The target is a DUF4168 domain-containing protein from Cyanobacteriota, and the sequence here may be a single domain of it. Its binding site is largely helical, with acidic side chains interspersed among leucines.

Target sequence: MGKDSIRTLFLAVIIGFMSSSCAATKTNQCREIIEIANETVTEARTLTNGGQSSDPEAALLAADTMELAAEEMANLEITDEQLKQYQKDFMILYQDTARATRAFVKAYEKTDQRKLKQARKRLQKATAPESKLVTKINRYCVK

The binder is a nanobody (VHH), numbered sequentially along its chain.

Starting sequence: QVQLVESGGGLVQPGRSLRLSCAASGYIISLRNRAWYRQAPGKQRELVASISFRGYTLYADSVKGRFTISRDNGKNTVYLQMNSLKPEDTAVYYCNVLGRSYWGQGTQVTVSS

Predicted structure:
């Protein structure tokens, strides 16, 4: 029982020992990043009624969404060098947008027109990279 | 993987109350924005209520003042207190982690005489 059973198990382990990469493939890493991005946009649009809502609670829920999306993005195991850059770009996009959104709501609730103008500019700046970033990652991941 | 389990549905008379529960499992799920949706027969699924990890809430106009969403940090569970139920609240109720595509089986709520 012992010697022959041990040899059989030991041989099976040796024969079956193939390097299992700890890194996901480019395709899998693309999917993980794009899923977070699509889920974040879908949630933000749902909460804000496609951007038409004037309810400050909707904006705050969207800001919380983006803050958590940045953390989810940061936790992805990305080994592709180009995807690492997109991962970082999405993290910055979400963090900046969340902060700008909170500042806008704060200015809105205080009816401070000067700070509203400043906060609107900050929000525009924070979101400006989104369109190009989405285009770049889609083009990279389709290839 | 995230798993969401709804409970607390049932058949009730108009004007009565029900409390739905949504237990969730998974990494960081207790920090995510949580939501209740409903789908009546022949209708599209609609957002009923949502709550952020900071406690900000949003409600569909049709349920404002009657429904209250809440969460229990220690149990990774979200609740929907449904008061003053009307026949038009009849639907399958689903909980969801906002931005995720996971949907459970739902829980049936039927408001009828």
């Amino acid at each position: 029982m012992g010697k022959d059973s041990i040899r059989t198990l030991f041989l099976a382990v040796i024969i079956g020992f193939m390097s299992s990469s700890c890194a996901a493939t480019k395709t899998n890493q693309c999917r993980e990043i794009i899923e977070i991005a699509n889920e974040t946009v879908t949630e933000a649009r749902t909460l804000t009624n496609g951007g038409q809502s004037s309810d400050p609670e909707a904006a705050l829920l969207a800001a919380d969404t983006m803050e958590l999306a940045a953390e989810e993005m940061a936790n992805l195991e990305i080994t592709d060098e180009q995807l690492k850059q997109y991962q970082k770009d999405f993290m910055i996009l979400y963090q900046d947008t969340a902060r700008a959104t909170r500042a806008f709501v704060k200015a809105y609730e205080k009816t401070d027109q000067r700070k509203l103008k400043q906060a609107r500019k900050r929000l525009q700046k924070a979101t400006a990279p989104e369109s190009k970033l989405v285009t770049k990652i889609n083009r990279y991941c389709v290839k | 993987q995230v798993q969401l389990v709804e409970s607390g549905g049932g058949l009730v008379q108009p004007g009565r109350s029900l409390r739905l529960s949504c237990a969730a499992s998974g990494y960081i799920i207790s920090l995510r924005n949580r939501a209740w949706y409903r789908q009546a027969p022949g209708k599209q699924r609609e957002l009923v209520a949502s709550i952020s990890f900071r406690g900000y809430t949003l409600y569909a106009d049709s349920v404002k003042g009657r429904f209250t969403i809440s969460r229990d940090n220690g149990k990774n569970t979200v609740y929907l207190q449904m008061n003053s139920l009307k026949p038009e609240d009849t639907a399958v109720y689903y909980c969801n982690v906002l931005g995720r595509s996971y949907w459970g089986q739902g829980t049936q709520v039927t408001v009828s005489s």

All structures and binding changes here come from computer predictions of the interface, not from measurements.

At the start, the binder's CDR1 reaches target Glu43, Thr65 and Glu72, its CDR2 lies around target Leu61 and Asp64, and its CDR3 meets target Glu39, Glu43 and Leu47. Each mutant is made from, and compared with, the best design so far, called the incumbent.

## Mutant 1: positions 53 and 99

With p.Phe53Val + p.Gly99Asp, the modelled interface deteriorates, and the mutant cannot be placed confidently. Binder Phe53 in CDR2 rests against target Asp64 and Leu68, while Gly99 in CDR3 skims target Glu39 and Glu43. Valine offers less surface and aspartate brings negative charge toward glutamates, so either replacement could be responsible.

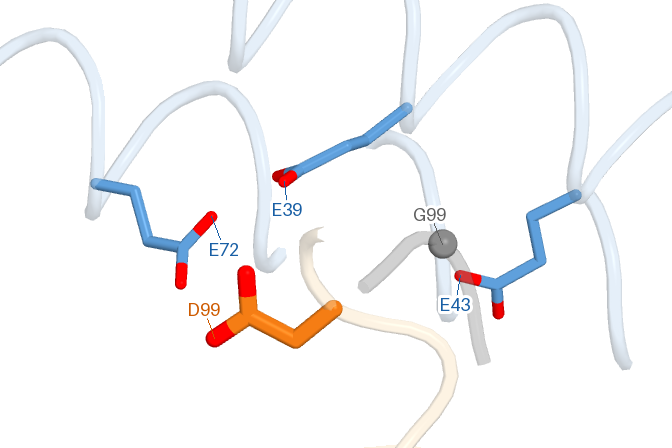
The p.Gly99Asp replacement, overlaid on the incumbent's pose near target Glu39, Glu43 and Glu72, with the old side chain gray, the new one orange and target residues blue. These views use one predicted model apiece and draw its polar contacts as dashes; the text counts only contacts that most of the models share.

## Mutant 2: position 56

The CDR2 replacement p.Tyr56His is predicted to strengthen binding greatly. Tyrosine lies against target Glu57, Leu60 and Asp64; histidine contacts Leu60 and Leu61 and hydrogen-bonds to Asp64. The smaller ring plausibly fits this mixed polar and hydrophobic patch better. Elsewhere, binder Ile29 gains contact with target Leu68, Glu71 and Glu72, while binder Arg32 loses its salt bridge to Glu72. This mutant becomes the incumbent.

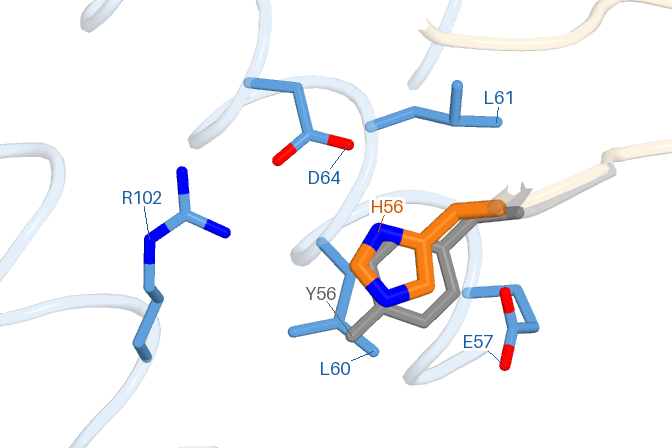
The p.Tyr56His replacement beside target Glu57, Leu60, Leu61 and Asp64.

## Mutant 3: positions 99 and 100

Under p.Gly99Asn + p.Arg100Asp, the modelled interface deteriorates sharply, with no reliable pose. In the incumbent's CDR3, Gly99 only brushes the target, but Arg100 forms salt bridges with target Glu39 and Glu72. Reversing that charge probably turns attraction into repulsion, although asparagine's share cannot be separated out.

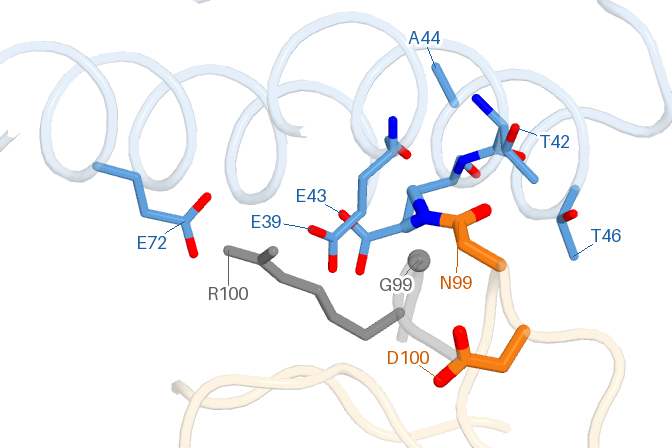
The p.Gly99Asn + p.Arg100Asp replacements near target Glu39, Glu43 and Glu72.

## Mutant 4: position 100

On its own, p.Arg100Glu is predicted to weaken binding severely, and the pose is uncertain. A carboxylate replaces the positive group that pairs with target Glu39 and Glu72. Charge reversal at binder position 100 is thus costly even with Gly99 intact.

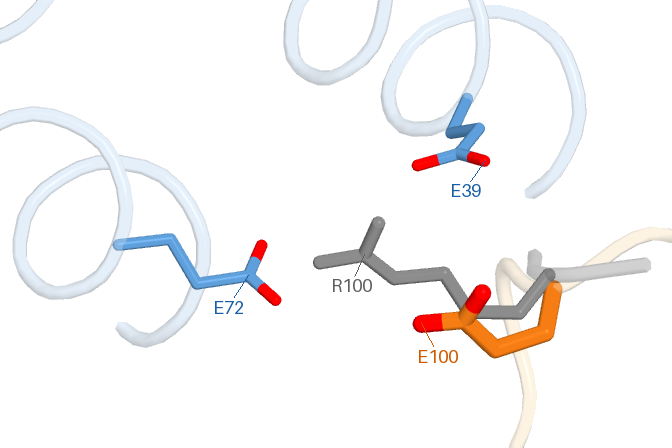
The p.Arg100Glu replacement, overlaid on the incumbent's pose near target Glu39 and Glu72.

## Mutant 5: positions 98 and 99

The modelled interface deteriorates substantially with p.Leu98His + p.Gly99His in CDR3. Binder Leu98 sits against target Glu43 and Leu47; His98 hydrogen-bonds to Glu43 and touches Thr65 but leaves Leu47. Binder His99 adds a hydrogen bond to target Glu72. Binder Arg32 regains its Glu72 salt bridge, while Ile29 loses its contacts. The new polar bonds may not repay the lost hydrophobic packing, but neither replacement is isolated.

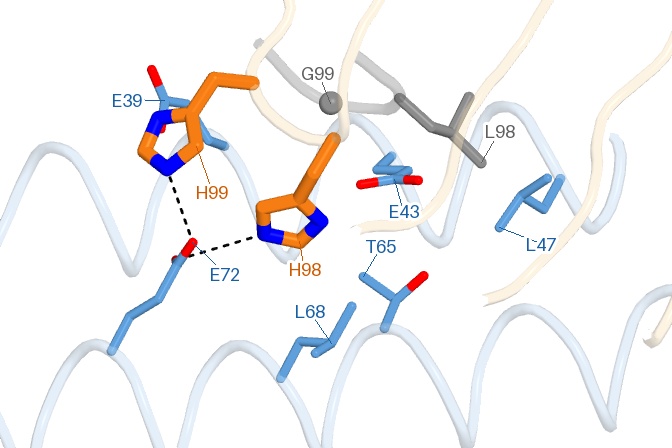
The p.Leu98His + p.Gly99His replacements among target Glu43, Leu47, Thr65 and Glu72.

## Mutant 6: position 100

A large weakening of binding is predicted for p.Arg100Pro, whose placement is unreliable. Proline cannot form arginine's salt bridges to target Glu39 and Glu72, and it constrains the CDR3 backbone. Since neutral and acidic replacements both fare badly, loss of the positive side chain is the simplest shared explanation.

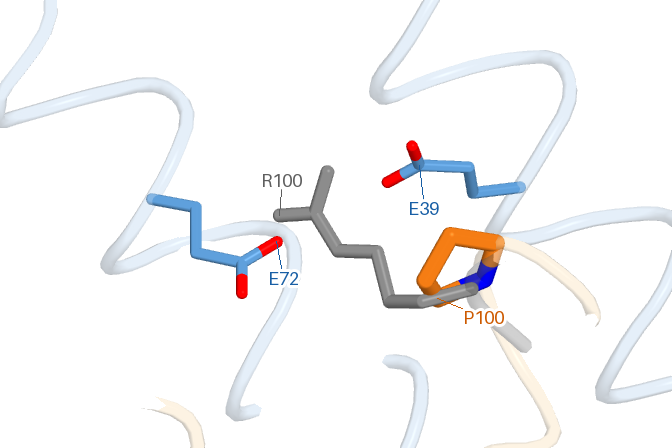
The p.Arg100Pro replacement near target Glu39 and Glu72.

## Mutant 7: positions 33 and 56

With p.Asn33Thr + p.His56Arg, the modelled interface improves. In CDR1, Asn33 touches target Leu68, whereas Thr33 hydrogen-bonds to target Glu43. In CDR2, Arg56 keeps histidine's contacts with target Leu60 and Leu61 and exchanges the Asp64 hydrogen bond for a salt bridge, despite approaching the like charge of target Arg102.

The pose shifts: binder Ile29 loses its contacts, Leu31 meets target Leu68, and Arg32 touches target Glu39 and hydrogen-bonds to Thr40. Both new side chains seem suited to their acidic partners, though neither can take sole credit. Both carry forward in the new incumbent.

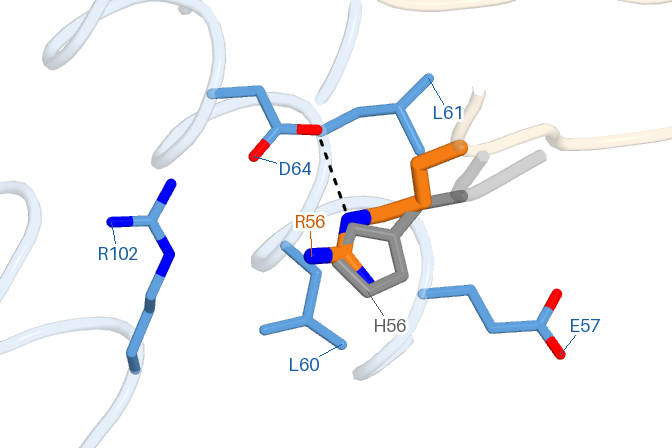
The p.His56Arg replacement among target Leu60, Leu61, Asp64 and Arg102.

## Mutant 8: position 33

Introducing p.Thr33Asp is predicted to weaken binding greatly and leaves the pose in doubt. The binder's threonine hydroxyl can donate a hydrogen bond to target Glu43. Aspartate normally cannot, and probably repels that glutamate.

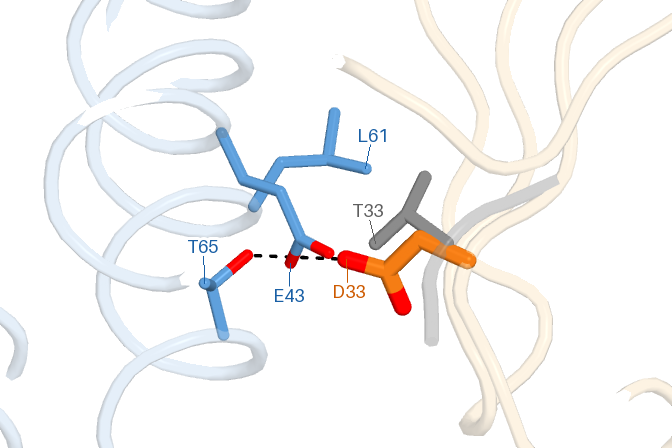
The p.Thr33Asp replacement near target Glu43, Leu61 and Thr65.

## Mutant 9: position 58

For p.Leu58Tyr, the modelled interface deteriorates steeply, and no trustworthy pose emerges. Binder Leu58 in CDR2 nestles against target Glu57, Ala58 and Leu61. A long, rigid aromatic side chain may be too large for that space.

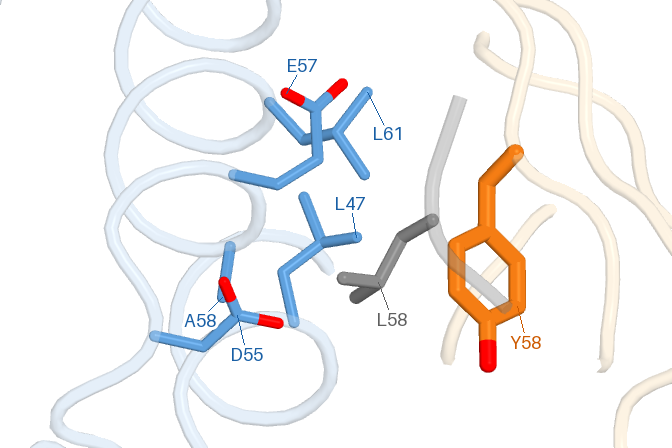
The p.Leu58Tyr replacement near target Glu57, Ala58 and Leu61.

## Mutant 10: position 50

The replacement p.Ser50Leu is predicted to weaken binding. Binder Ser50 in CDR2 only grazes target Leu47 and Leu61, while leucine makes fuller contact with Leu61. That looks chemically favorable, so the contacts do not explain the result.

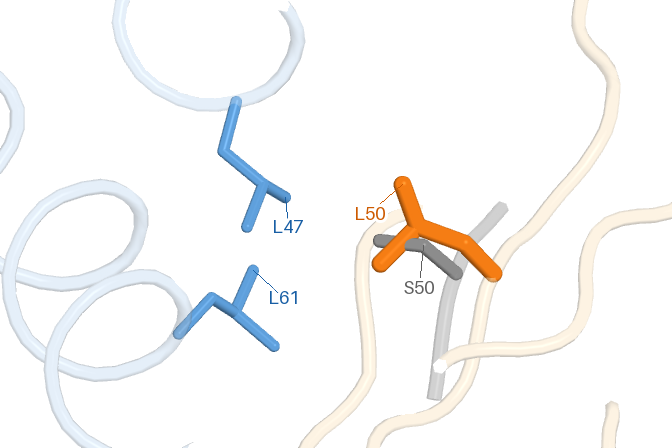
The p.Ser50Leu replacement beside target Leu47 and Leu61.

## Mutant 11: position 52

The modelled interface deteriorates with p.Ser52Asn. Like serine, asparagine hydrogen-bonds to target Asp64, but its packing moves from Asp64 to Leu61. Binder Arg56 gains a salt bridge to target Glu57, and Arg100 settles against target Glu39. However, binder Phe53 loses target Glu67, and binder Leu58 loses target Glu57 and Ala58. The larger side chain may unseat its CDR2 neighbours.

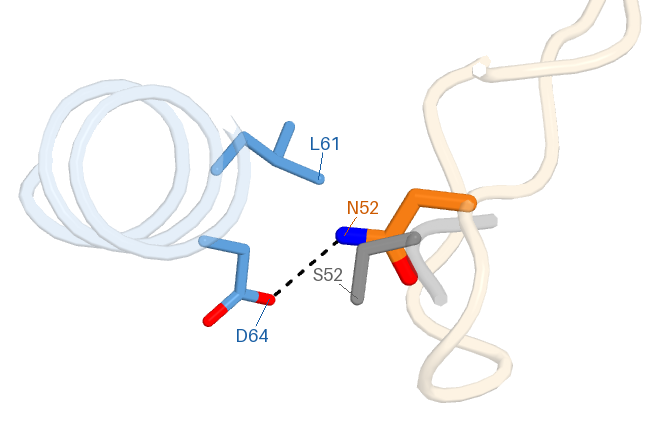
The p.Ser52Asn replacement beside target Leu61 and Asp64.

## Mutant 12: position 32

Predicted binding weakens drastically with p.Arg32Asn, and the mutant has no dependable placement. Binder Arg32 in CDR1 lies along target Glu39, Thr40 and Leu68, hydrogen-bonds to Thr40, and forms salt bridges with Glu43 and Glu72. Short, neutral asparagine presumably lacks the reach and charge to sustain this network.

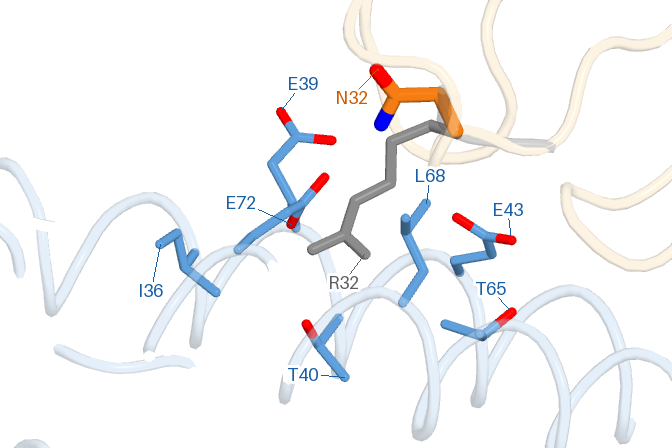
The p.Arg32Asn replacement, overlaid on the incumbent's pose near target Glu39, Thr40, Glu43, Leu68 and Glu72.

## Mutant 13: positions 54 and 57

Together, p.Arg54Tyr + p.Thr57Lys are predicted to weaken binding. Binder Tyr54 lies against target Asp64, Glu67 and Leu68, shedding both arginine's Glu67 salt bridge and its like-charge approach to target Arg102. Binder position 57, also in CDR2, scarcely reaches target Glu57 and Leu61 before or after.

Binder Leu31, Arg32 and Arg56 gain contacts with target Glu72, the Ile36 backbone and Glu57, respectively. Meanwhile, binder Arg32 loses target Leu68, and Phe53 loses target Asp64 and Glu67. The losses may outweigh the gains, but the replacements cannot be judged separately.

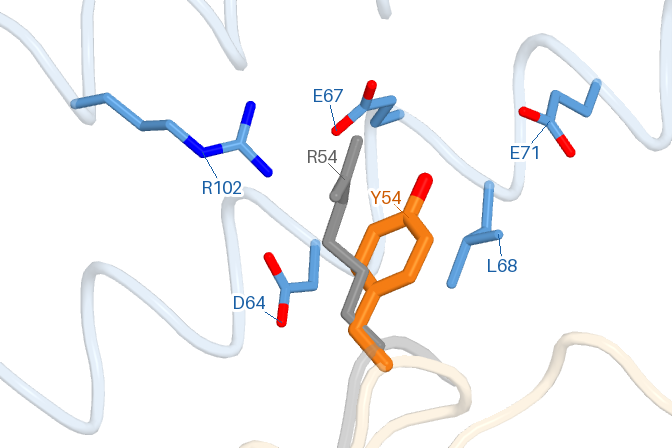
The p.Arg54Tyr replacement among target Asp64, Glu67, Leu68 and Arg102.

## Mutant 14: position 33

With p.Thr33Ile, the modelled interface deteriorates markedly. Isoleucine touches target Thr65 but cannot keep threonine's hydrogen bond to Glu43. Binder Arg100 gains packing against target Glu39, while Arg32 loses its own and its hydrogen bond to Thr40. Both residues are beta-branched, so the hydroxyl, and perhaps threonine's smaller size, appears to matter.

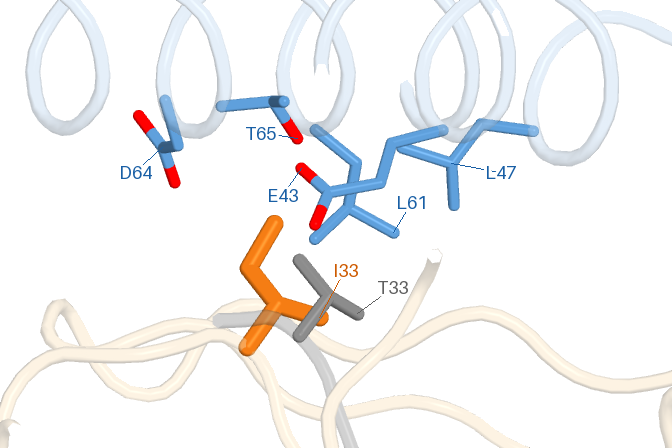
The p.Thr33Ile replacement near target Glu43 and Thr65.

## Mutant 15: positions 32 and 53

The pair p.Arg32Asn + p.Phe53Ile is predicted to weaken binding severely, with an uncertain pose. The binder gives up both the arginine that bridges target Glu43 and Glu72 and the ring that covers target Asp64, Glu67 and Leu68. Since p.Arg32Asn alone causes a large predicted loss, this says little about isoleucine.

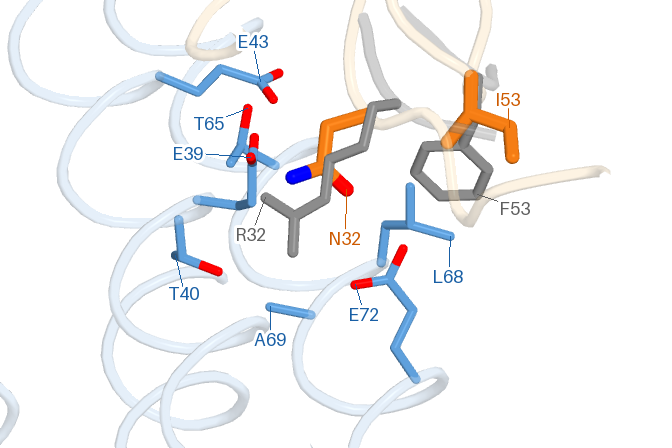
The p.Arg32Asn + p.Phe53Ile replacements, overlaid on the incumbent's pose near target Glu39, Glu43, Leu68 and Glu72.

## Mutant 16: position 31

The modelled interface deteriorates greatly with p.Leu31Val in CDR1. Both side chains contact target Leu68, but neighbouring binder Arg32 no longer rests against target Glu39. The shorter, beta-branched valine may subtly reposition the loop, though these contacts hardly account for so large an effect.

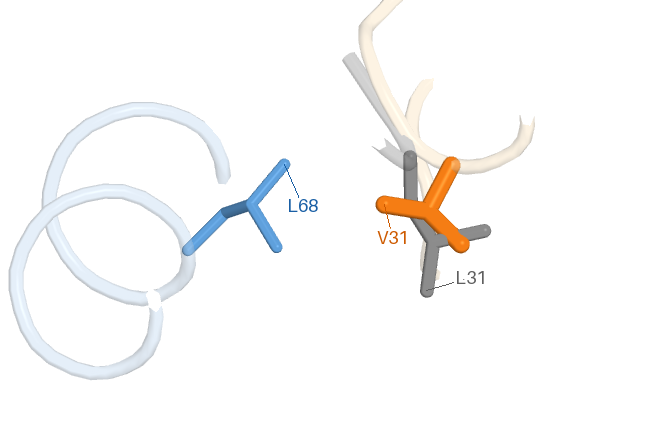
The p.Leu31Val replacement beside target Leu68.

## What the target wants from a binder

The best design is mutant 7, carrying p.Asn33Thr + p.Tyr56Arg relative to the start. Its modelled interface is much improved and is predicted with confidence.

Final sequence: QVQLVESGGGLVQPGRSLRLSCAASGYIISLRTRAWYRQAPGKQRELVASISFRGRTLYADSVKGRFTISRDNGKNTVYLQMNSLKPEDTAVYYCNVLGRSYWGQGTQVTVSS

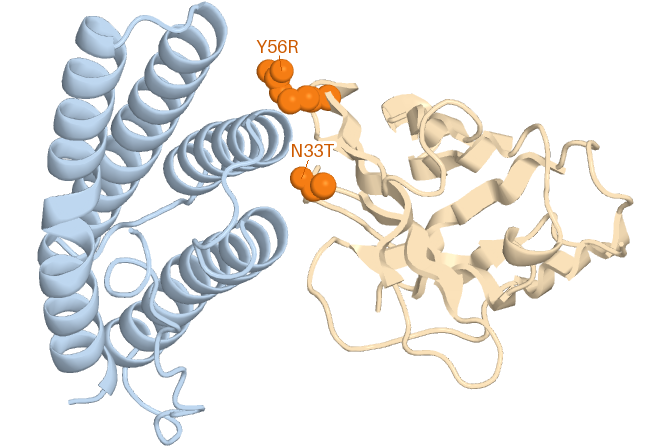
The whole final complex, with the target pale blue, the binder pale orange and side chains that differ from the start shown as orange spheres.

The predictions favor long, positive side chains facing the target's acids. Binder Arg32 pairs with target Glu43 and Glu72, and binder Arg100 with Glu39; replacing either is costly. Binder Arg54 and Arg56 pair with target Glu67 and Asp64, respectively, despite nearby Arg102, although their individual contributions are not isolated. Small hydroxyl side chains suit binder positions 33 and 52, where they hydrogen-bond to target Glu43 and Asp64.

Around these polar anchors, the predictions favor well-fitted hydrophobic residues: binder Leu31 against target Leu68, and binder Leu58 against target Ala58 and Leu61. Binder Phe53 covers target Leu68 and binder Leu98 meets target Thr46 and Leu47, though both are altered only in combinations.

The predictions disfavor acidic residues at binder positions 33 and 100, loss of the hydroxyl at 33, valine at 31, and added bulk at 50, 52 or 58. An extra hydrogen bond or hydrophobic contact does not by itself make a better modelled interface, especially when neighbouring contacts are lost.